The target was the alkylated DNA repair dioxygenase AlkB from Gammaproteobacteria, or possibly one domain of it, with this sequence: MTLTELSLPDAELHYLPSFLERKEADCLLQLLQQRVNWRQDRIRLFGREHLIPRLQAFQSDPGIHYTYSGLRLAGSDWLPTLRPLKQRLESLCSQPFNALLLNLYRDGQDAMGWHADNEPELGPNPLIASISLGAERRFRLRHNTHRETHTLILEHGSLLLMAGPTQHHWQHCLPRSRRCREPRINLTFRLIHV

The starting design was a minibinder of 90 residues: MDLSKLSEEELKEFARKQRKKAKAEGIPINDHLDQLIDILKEEAGFGIEFIFELARYLGKLDPSGSFTDEEKAEAFVKFAADFQRRKLAQ

Modelled complex:
């Protein structure tokens, strides 16, 4: 298994295309679609409410709270099948993870706009472990001041580690894909400081 | 009008004209900004990602909700113009 560092300025990014073996990734995708209590949350902007263009869930250790895009997320218990994956990532990254944000993109019409994972509860230089399952979609990165834009295709079963100063200097998104008709699940493991 | 091809500065000018008109007509700021979103969605092809990026931007810029109407309108204008610029660069 070969860890690849992506050579981008003001970032620390590592990519493992086959972090999960195909059979493991297939099984996990199916399990999460069936077992997670997916919700499509709403945000208020001006005088209207808007459905977010994806489904979400949040799992965490007890007592963990997270505000994401103006939504306060209360964590449910970890699915038991995710504990070995969590432990594997903790070993790889030499740090605990106490929270998991799950995003389900039902098809190519679901998306995530430009943002950084820089909420105060994550601390100054968060390490985010991102696992992708299902449809392989464009993942884009944009540098805040240099205006550089890069596109990655995050493969089924892959791991992207975002660390160091990345969230201070880069934003990322998952744009709509008119041709994609298959679901994608993204798992982002986080350490939330209480 | 086909707003989808306006430059960043042309979109700023358009949005500022709309605000001036809405203010003269006494339209409340939130109604005006909701109407402007509808226009940008229909005439500039702004998708739902515009709404969420804008909400995130405003939440970080004005977390207490203390902006005056004009500060809110100007933040909207600057964000919408930047969004258009990024769209055209793709």
């Amino acid at each position: 298994m070969t860890l690849t560092e992506l050579s981008l300025p003001d970032a620390e990014l590592h990519y493992l295309p086959s972090f999960l073996e195909r059979k493991e990734a297939d099984c996990l995708l199916q399990l999460l679609q069936q077992r997670v209590n997916w919700r499509q949350d709403r945000i208020r902007l001006f005088g209207r409410e808007h459905l977010i263009p994806r489904l979400q869930a949040f799992q965490s250790d007890p007592g963990i709270h997270y505000t994401y895009s103006g939504l306060r997320l209360a964590g449910s218990d970890w699915l038991p099948t995710l504990r070995p994956l969590k432990q594997r990532l903790e070993s790889l990254c030499s740090q605990p993870f106490n929270a998991l944000l799950l995003n389900l993109y039902r098809d190519g019409q679901d998306a995530m706009g430009w943002h950084a994972d820089n909420e105060p509860e994550l601390g100054p230089n968060p390490l985010i472990a991102s696992i992708s399952l299902g449809a392989e979609r464009r993942f884009r990165l944009r540098h805040n001041t240099h205006r550089e834009t890069h596109t990655l295709i995050l493969e089924h079963g892959s791991l992207l580690l975002m660390a160091g100063p990345t969230q201070h200097h880069w934003q990322h998104c998952l744009p709509r894909s008119r041709r994609c008709r298959e679901p994608r699940i993204n798992l982002t493991f986080r350490l939330i400081h209480v | 009008m086909d707003l989808s091809k306006l430059s960043e500065e042309e979109l700023k000018e358009f949005a500022r004209k709309q605000r001036k008109k809405a203010k003269a007509e006494g339209i409340p700021i939130n109604d005006h900004l909701d109407q402007l979103i509808d226009i940008l969605k229909e005439e500039a092809g702004f998708g739902i990602e515009f709404i969420f990026e804008l909400a995130r931007y405003l939440g970080k810029l004005d977390p207490s909700g203390s902006f005056t109407d004009e500060e809110k309108a100007e933040a909207f204008v600057k964000f919408a113009a930047d969004f258009q610029r990024r769209k055209l660069a793709q």

Every structure here was computed, and every change in binding reflects how a structure prediction model rated that variant's interface, with nothing measured.

Let me take you around the site. On one side, the target presented F46 on a loop, next to the strand residues I43 and L45. The starting binder surrounded that phenylalanine with N30, L33 and I37 from helix 2, L54 and L58 from helix 3, and K72 and F76 from helix 4. Nearby, its D34 and D38 formed salt bridges with target R48. On the other side lay a more polar target loop, from G113 to E119, which helix 3 met with E53, R56 and K60. Each new design was made from the best one so far and compared with it. I will call that the reference, and at first it was the starting design.

The first design carried R56Y, in helix 3. With this substitution made, the reference was predicted to be by far the better binder. The arginine had hydrogen bonded to target S69 and the backbone of A116, rested against H115 and formed a salt bridge with E119. The tyrosine variant could not be placed reliably on the target, so I have no new contacts to explain the result. The reference stayed as it was.

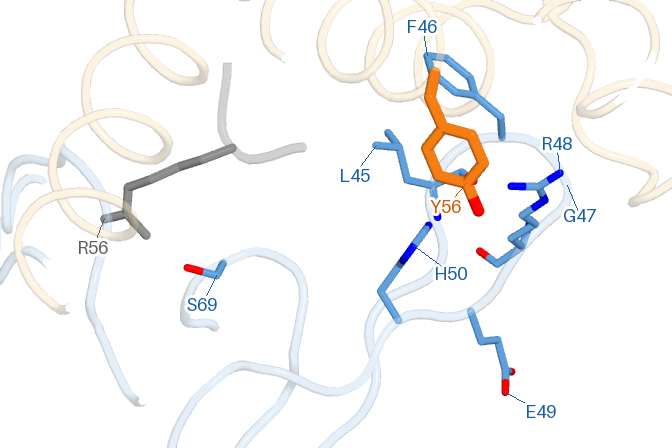
R56Y is laid onto the earlier design's pose near target L45 to H50 and S69, with the old side chain gray, the new one orange and target residues blue. Here and below, any dashes link polar atoms that lie close in one sampled model; a bond that most other predictions lack is treated as absent in the text.

Next came F76M, in helix 4. The predicted affinity it conferred trailed far behind that of the reference. Binder F76 had packed against target F46, and with methionine there was no trustworthy model of the complex. Methionine is hydrophobic too, but it is flexible and has no ring, so perhaps a flat aromatic face suited this spot better. The phenylalanine was kept.

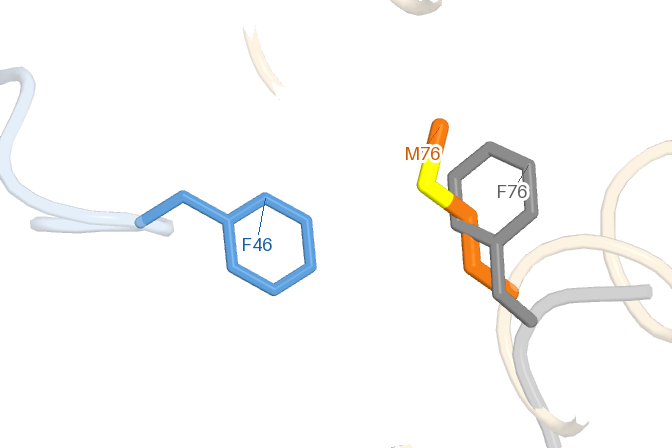
F76M is shown beside target F46.

The third design combined D34N in helix 2 with E49D in helix 3. Its modelled binding surpassed that of the reference. Binder N34 gave up the salt bridge with target R48 while still lying against it, and its hydrogen bond moved from the backbone of target G47 to that of F46. Binder E49 had only grazed target G113 and R176, whereas the shorter D49 formed a salt bridge with R176. Binder I48 also picked up contact with target H50. The new charge pair may have helped, but the substitutions came together and neither can take the credit alone. Both were carried forward in the new reference.

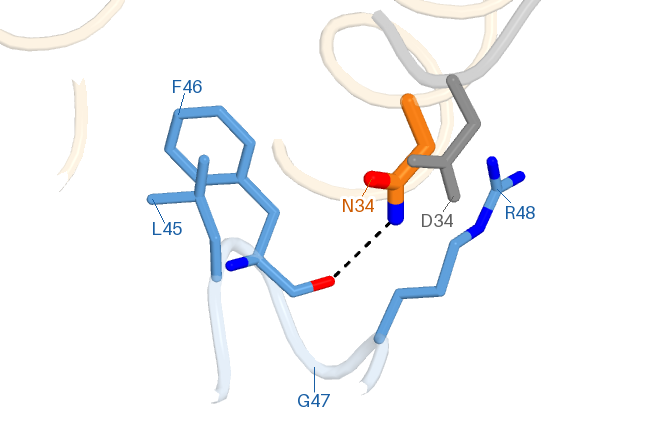
D34N is shown with target L45, F46, G47 and R48.

Position 34 then changed again, with N34L. For binding to the target, this was predicted to be severely detrimental. The asparagine had hydrogen bonded to the backbone of target F46 and leaned on R48, and the leucine variant found no dependable position. Leucine is similar in size but cannot hydrogen bond through its side chain, which suggests that this position needed a polar group, as aspartate and asparagine both have. N34 stayed.

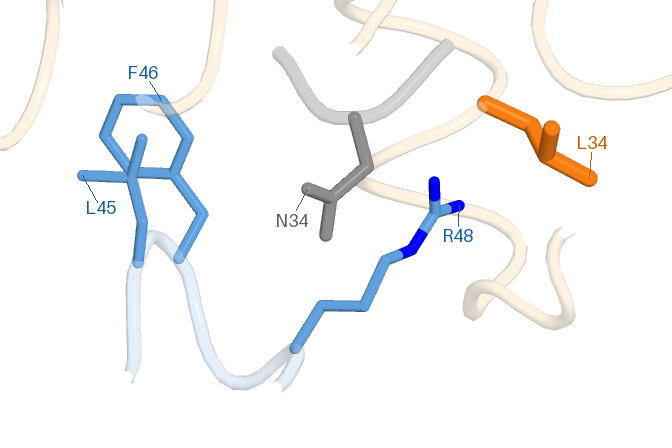
N34L is overlaid on the earlier design's pose, with target L45, F46 and R48.

Another design paired E53I in helix 3 with K72F in helix 4. Once these were made, computed recognition of the target deteriorated sharply. Binder E53 had lain against target G113 and W114 and hydrogen bonded to the W114 backbone, while binder K72 had flanked target F46. The new complex was too uncertain to read. Isoleucine could not have supplied that hydrogen bond, and a rigid ring at 72 might have crowded F46, but I cannot separate the two effects. Neither was kept.

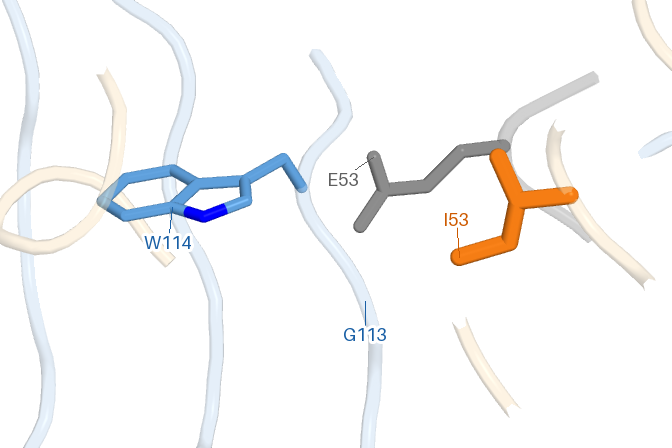
E53I is overlaid on the earlier design's pose, next to target G113 and W114.

So, F52G in helix 3 with F76W in helix 4, versus the reference: they were predicted to bind about the same. Binder F52 had contacted target I43, I52 and R54, and glycine left only a faint touch on I43. Binder W76 still lay against target F46. Meanwhile, binder R56 lost its hydrogen bond to the target A116 backbone and its salt bridge with E119, and came close to the like charge of target R54. The contacts do not explain why those losses cost so little, although the larger ring at 76 may have compensated. The reference was unchanged.

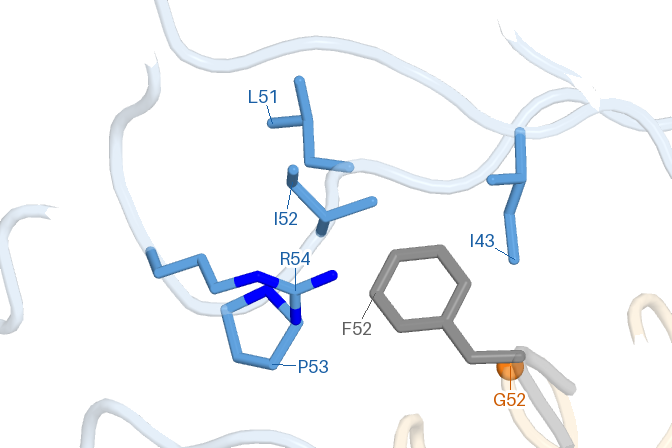
F52G is shown with target I43 and L51 to R54.

Then came N34D together with E53F. With this pair in place, the reference was expected to be much the better binder. The reference had used N34 and E53 to hydrogen bond to the target backbone at F46 and W114 respectively, and the variant gave no credible arrangement to compare. Aspartate at 34 had been accommodated in the starting design, so I suspect the phenylalanine at 53, whose side chain cannot accept such a bond. It was never tested alone, however. The pair was dropped.

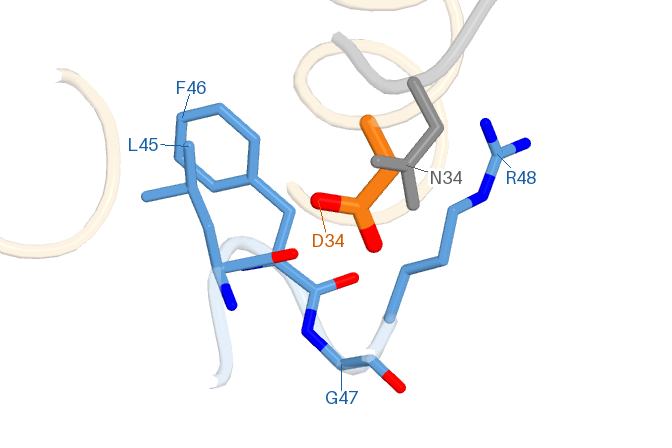
N34D is placed on the earlier design's pose, alongside target L45 to R48.

The eighth design made R56Y on the reference containing N34 and D49. The predicted affinity it conferred exceeded that of the reference. Tyrosine gave up the arginine's contacts with target S69 and its salt bridge with E119, but preserved the packing on H115 and the hydrogen bond to the A116 backbone, and added a hydrogen bond to N118. A ring tipped with a hydroxyl plausibly suited a loop offering both a histidine and polar partners. Remember, though, that this same substitution had fared far worse in the starting design. The backgrounds differed only at 34 and 49, so perhaps those residues seated the binder in a way that let tyrosine fit. This became the reference.

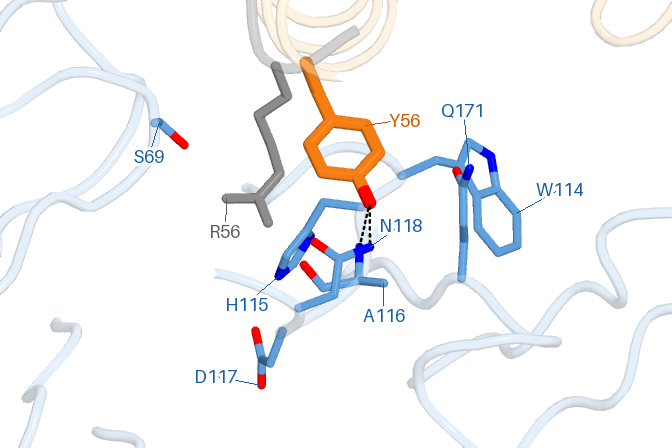
R56Y is shown among target S69, W114 to N118 and Q171.

Further along helix 3 came L58P. Modelled binding by this variant fell far short of that of the reference. The leucine had pressed against target F46, and proline made no lasting contact with the target. Binder L54 also lost target F46, binder I48 lost target H50, and binder E53 lost its hydrogen bond to target W114. New packing appeared, with binder Y56, Y57 and L61 on target S69, Q171 and F46 respectively, but did not make up for it. Proline lacks the backbone hydrogen that a helix relies on, so these scattered changes probably reflected a distorted helix 3. L58 was retained.

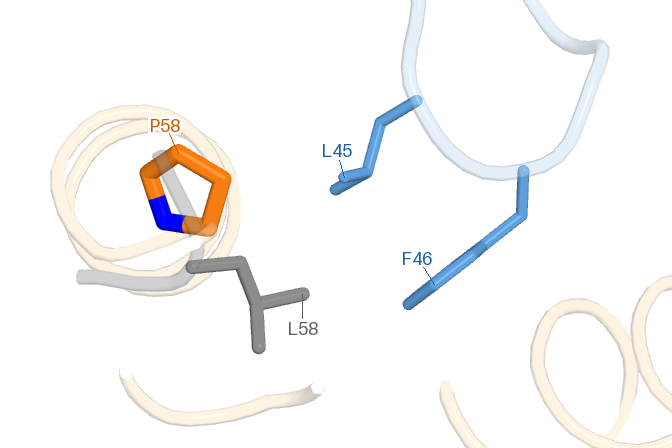
L58P is shown with target L45 and F46.

The next design reversed a charge in helix 4, with R85E. For binding to the target, this was computed to be essentially neutral. Binder R85 had sat against target R147, positive beside positive, and glutamate turned that encounter into a salt bridge. You might have expected a gain, and the contacts do not say why there was none. Possibly water screened these charges enough that their signs mattered little. The reference kept R85.

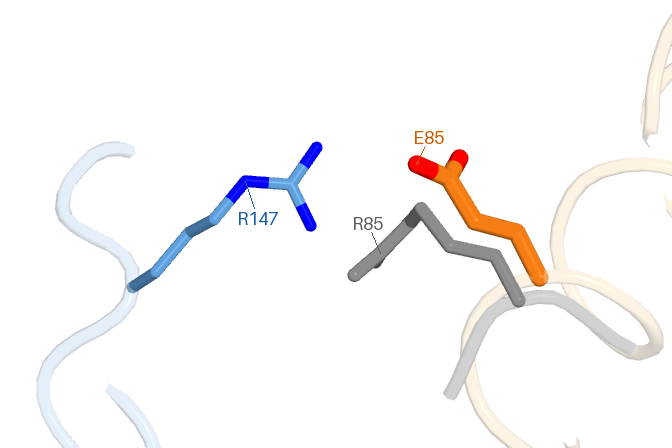
R85E is shown beside target R147.

Positions 52 and 76 then changed together, as F52I and F76V. When these were made, predicted recognition of the target deteriorated. In this reference, binder F52 had packed on target I43, and the isoleucine reached target I52 and P53 as well. Binder V76 still touched target F46. So the contact partners alone did not account for the decline. A small valine may have covered F46 less well than an aromatic ring, which would fit the methionine and tryptophan results, but its effect was not isolated. Neither substitution went forward.

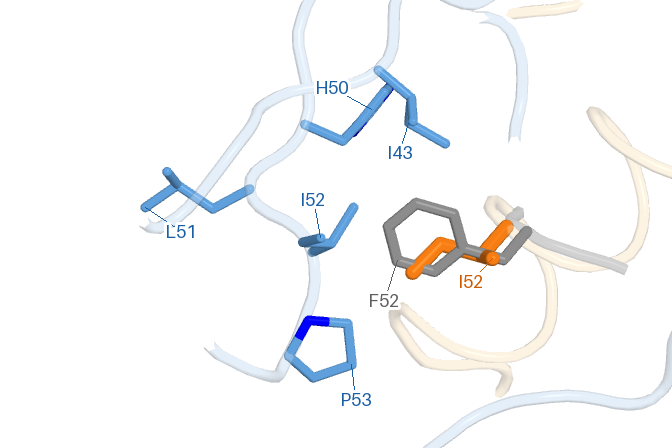
F52I is shown with target I43 and H50 to P53.

So, L33I in helix 2 with D49N in helix 3, versus the reference: the variant was predicted to bind more weakly. Binder I33 met target F46, as the leucine had. The uncharged N49 lost the salt bridge with target R176 and merely brushed G113. Elsewhere, binder I37 came away from target F46, binder I48 left target H50, and binder K60 lost its hydrogen bond to target N118. The missing charge was a plausible cause, although the differently branched side chain at 33 could also have disturbed the packing. The reference stood.

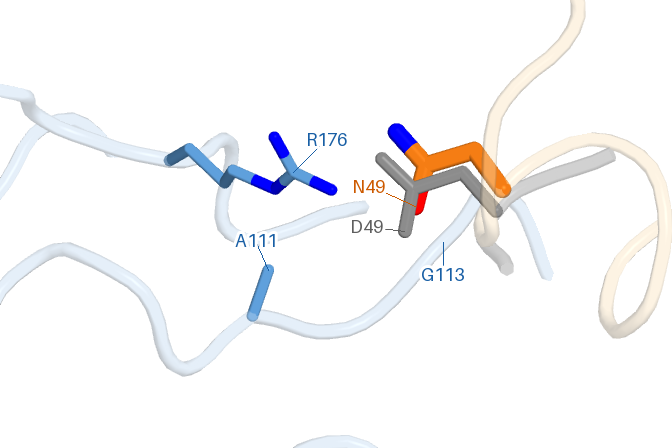
D49N is shown near target A111, G113 and R176.

Then we come to A55H, in helix 3. With this substitution made, the reference was outperformed in predicted binding. The small alanine had scarcely reached target I43 and L45, whereas histidine packed against both and against G70. Binder F52 gained contact with target H50, while binder I48 lost target H50 and P53. My reading is that the ring filled space that alanine had left empty, and that this outweighed the lost packing. H55 was carried into the new reference.

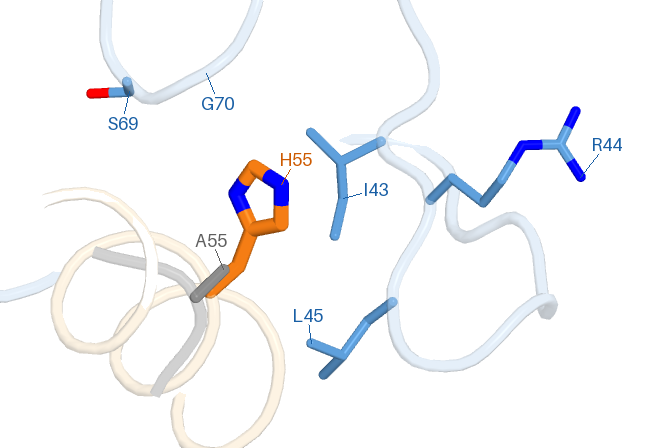
A55H is shown with target I43, R44, L45, S69 and G70.

Next door, another design made Y56S. The computed affinity it conferred trailed that of the reference. Tyrosine had rested on target H115 and hydrogen bonded to N118 and the A116 backbone, while serine held no consistent contact. Binder K60 also lost its hydrogen bond to the backbone of target N118. Serine has a hydroxyl too, but it was presumably too short to span a gap that arginine and tyrosine could both cross. Y56 remained.

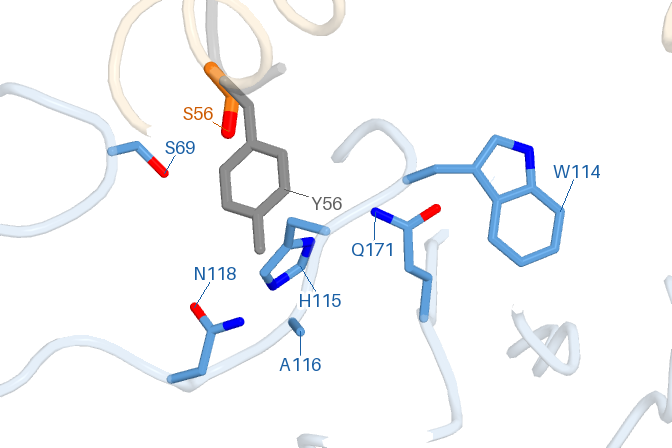
Y56S is shown with target S69, W114, H115, A116, N118 and Q171.

A turn further along helix 3 came K60R. Predicted binding by this variant resembled that of the reference. Lysine had hydrogen bonded to both the backbone and the side chain of target N118. Arginine did the same and added some packing against that residue. Apparently either long, positively charged donor could serve here, and the reference kept its lysine.

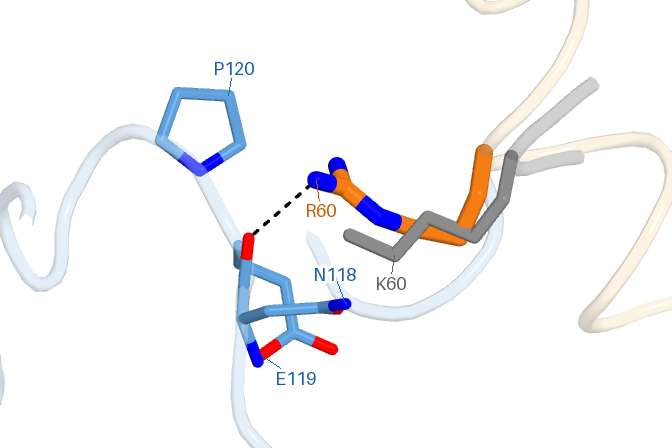
K60R is shown beside target N118, E119 and P120.

The best design overall was therefore the one produced by A55H, carrying D34N, E49D, A55H and R56Y relative to the start. It was predicted to bind far better than the starting design, and its interface was modelled with confidence. Here is its sequence: MDLSKLSEEELKEFARKQRKKAKAEGIPINDHLNQLIDILKEEAGFGIDFIFELHYYLGKLDPSGSFTDEEKAEAFVKFAADFQRRKLAQ

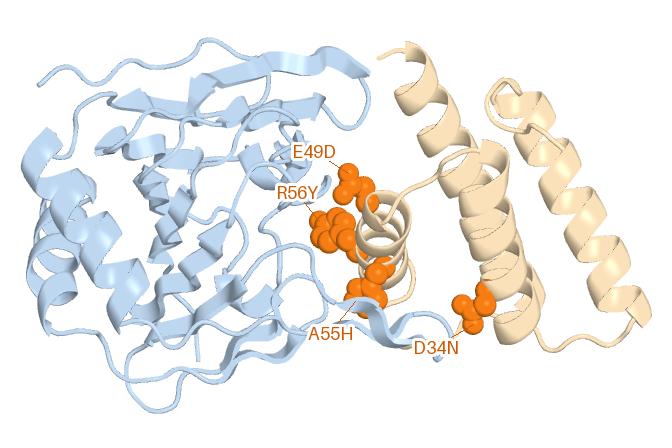
The whole final complex is shown with the target pale blue, the binder pale orange and the side chains that differ from the start as orange spheres.

What, then, did this target want from a binder? The predictions favored a largely hydrophobic cradle around target F46, built from binder L33, I37, L54, L58 and F76, apparently best with an aromatic ring at 76. Beside it, they favored a small polar residue at 34 that could hydrogen bond to the target backbone, with N34 doing well alongside an aspartate at 49 facing target R176. Along helix 3, they favored histidine over alanine at 55, against target I43, L45 and G70, and tyrosine at 56, against target H115 and N118, though only once N34 and D49 were present. Glutamate at 53 looked worth keeping for its bond to target W114, with the caution that it was never replaced alone.

The predictions were more relaxed about lysine or arginine at binder position 60, about the charge at 85 and, at least alongside W76, about the ring at 52. What they argued against was a proline within helix 3, a side chain at 56 too short to reach the target loop, a nonaromatic residue at 76, and hydrophobic replacements where the binder's polar groups met the target's backbone.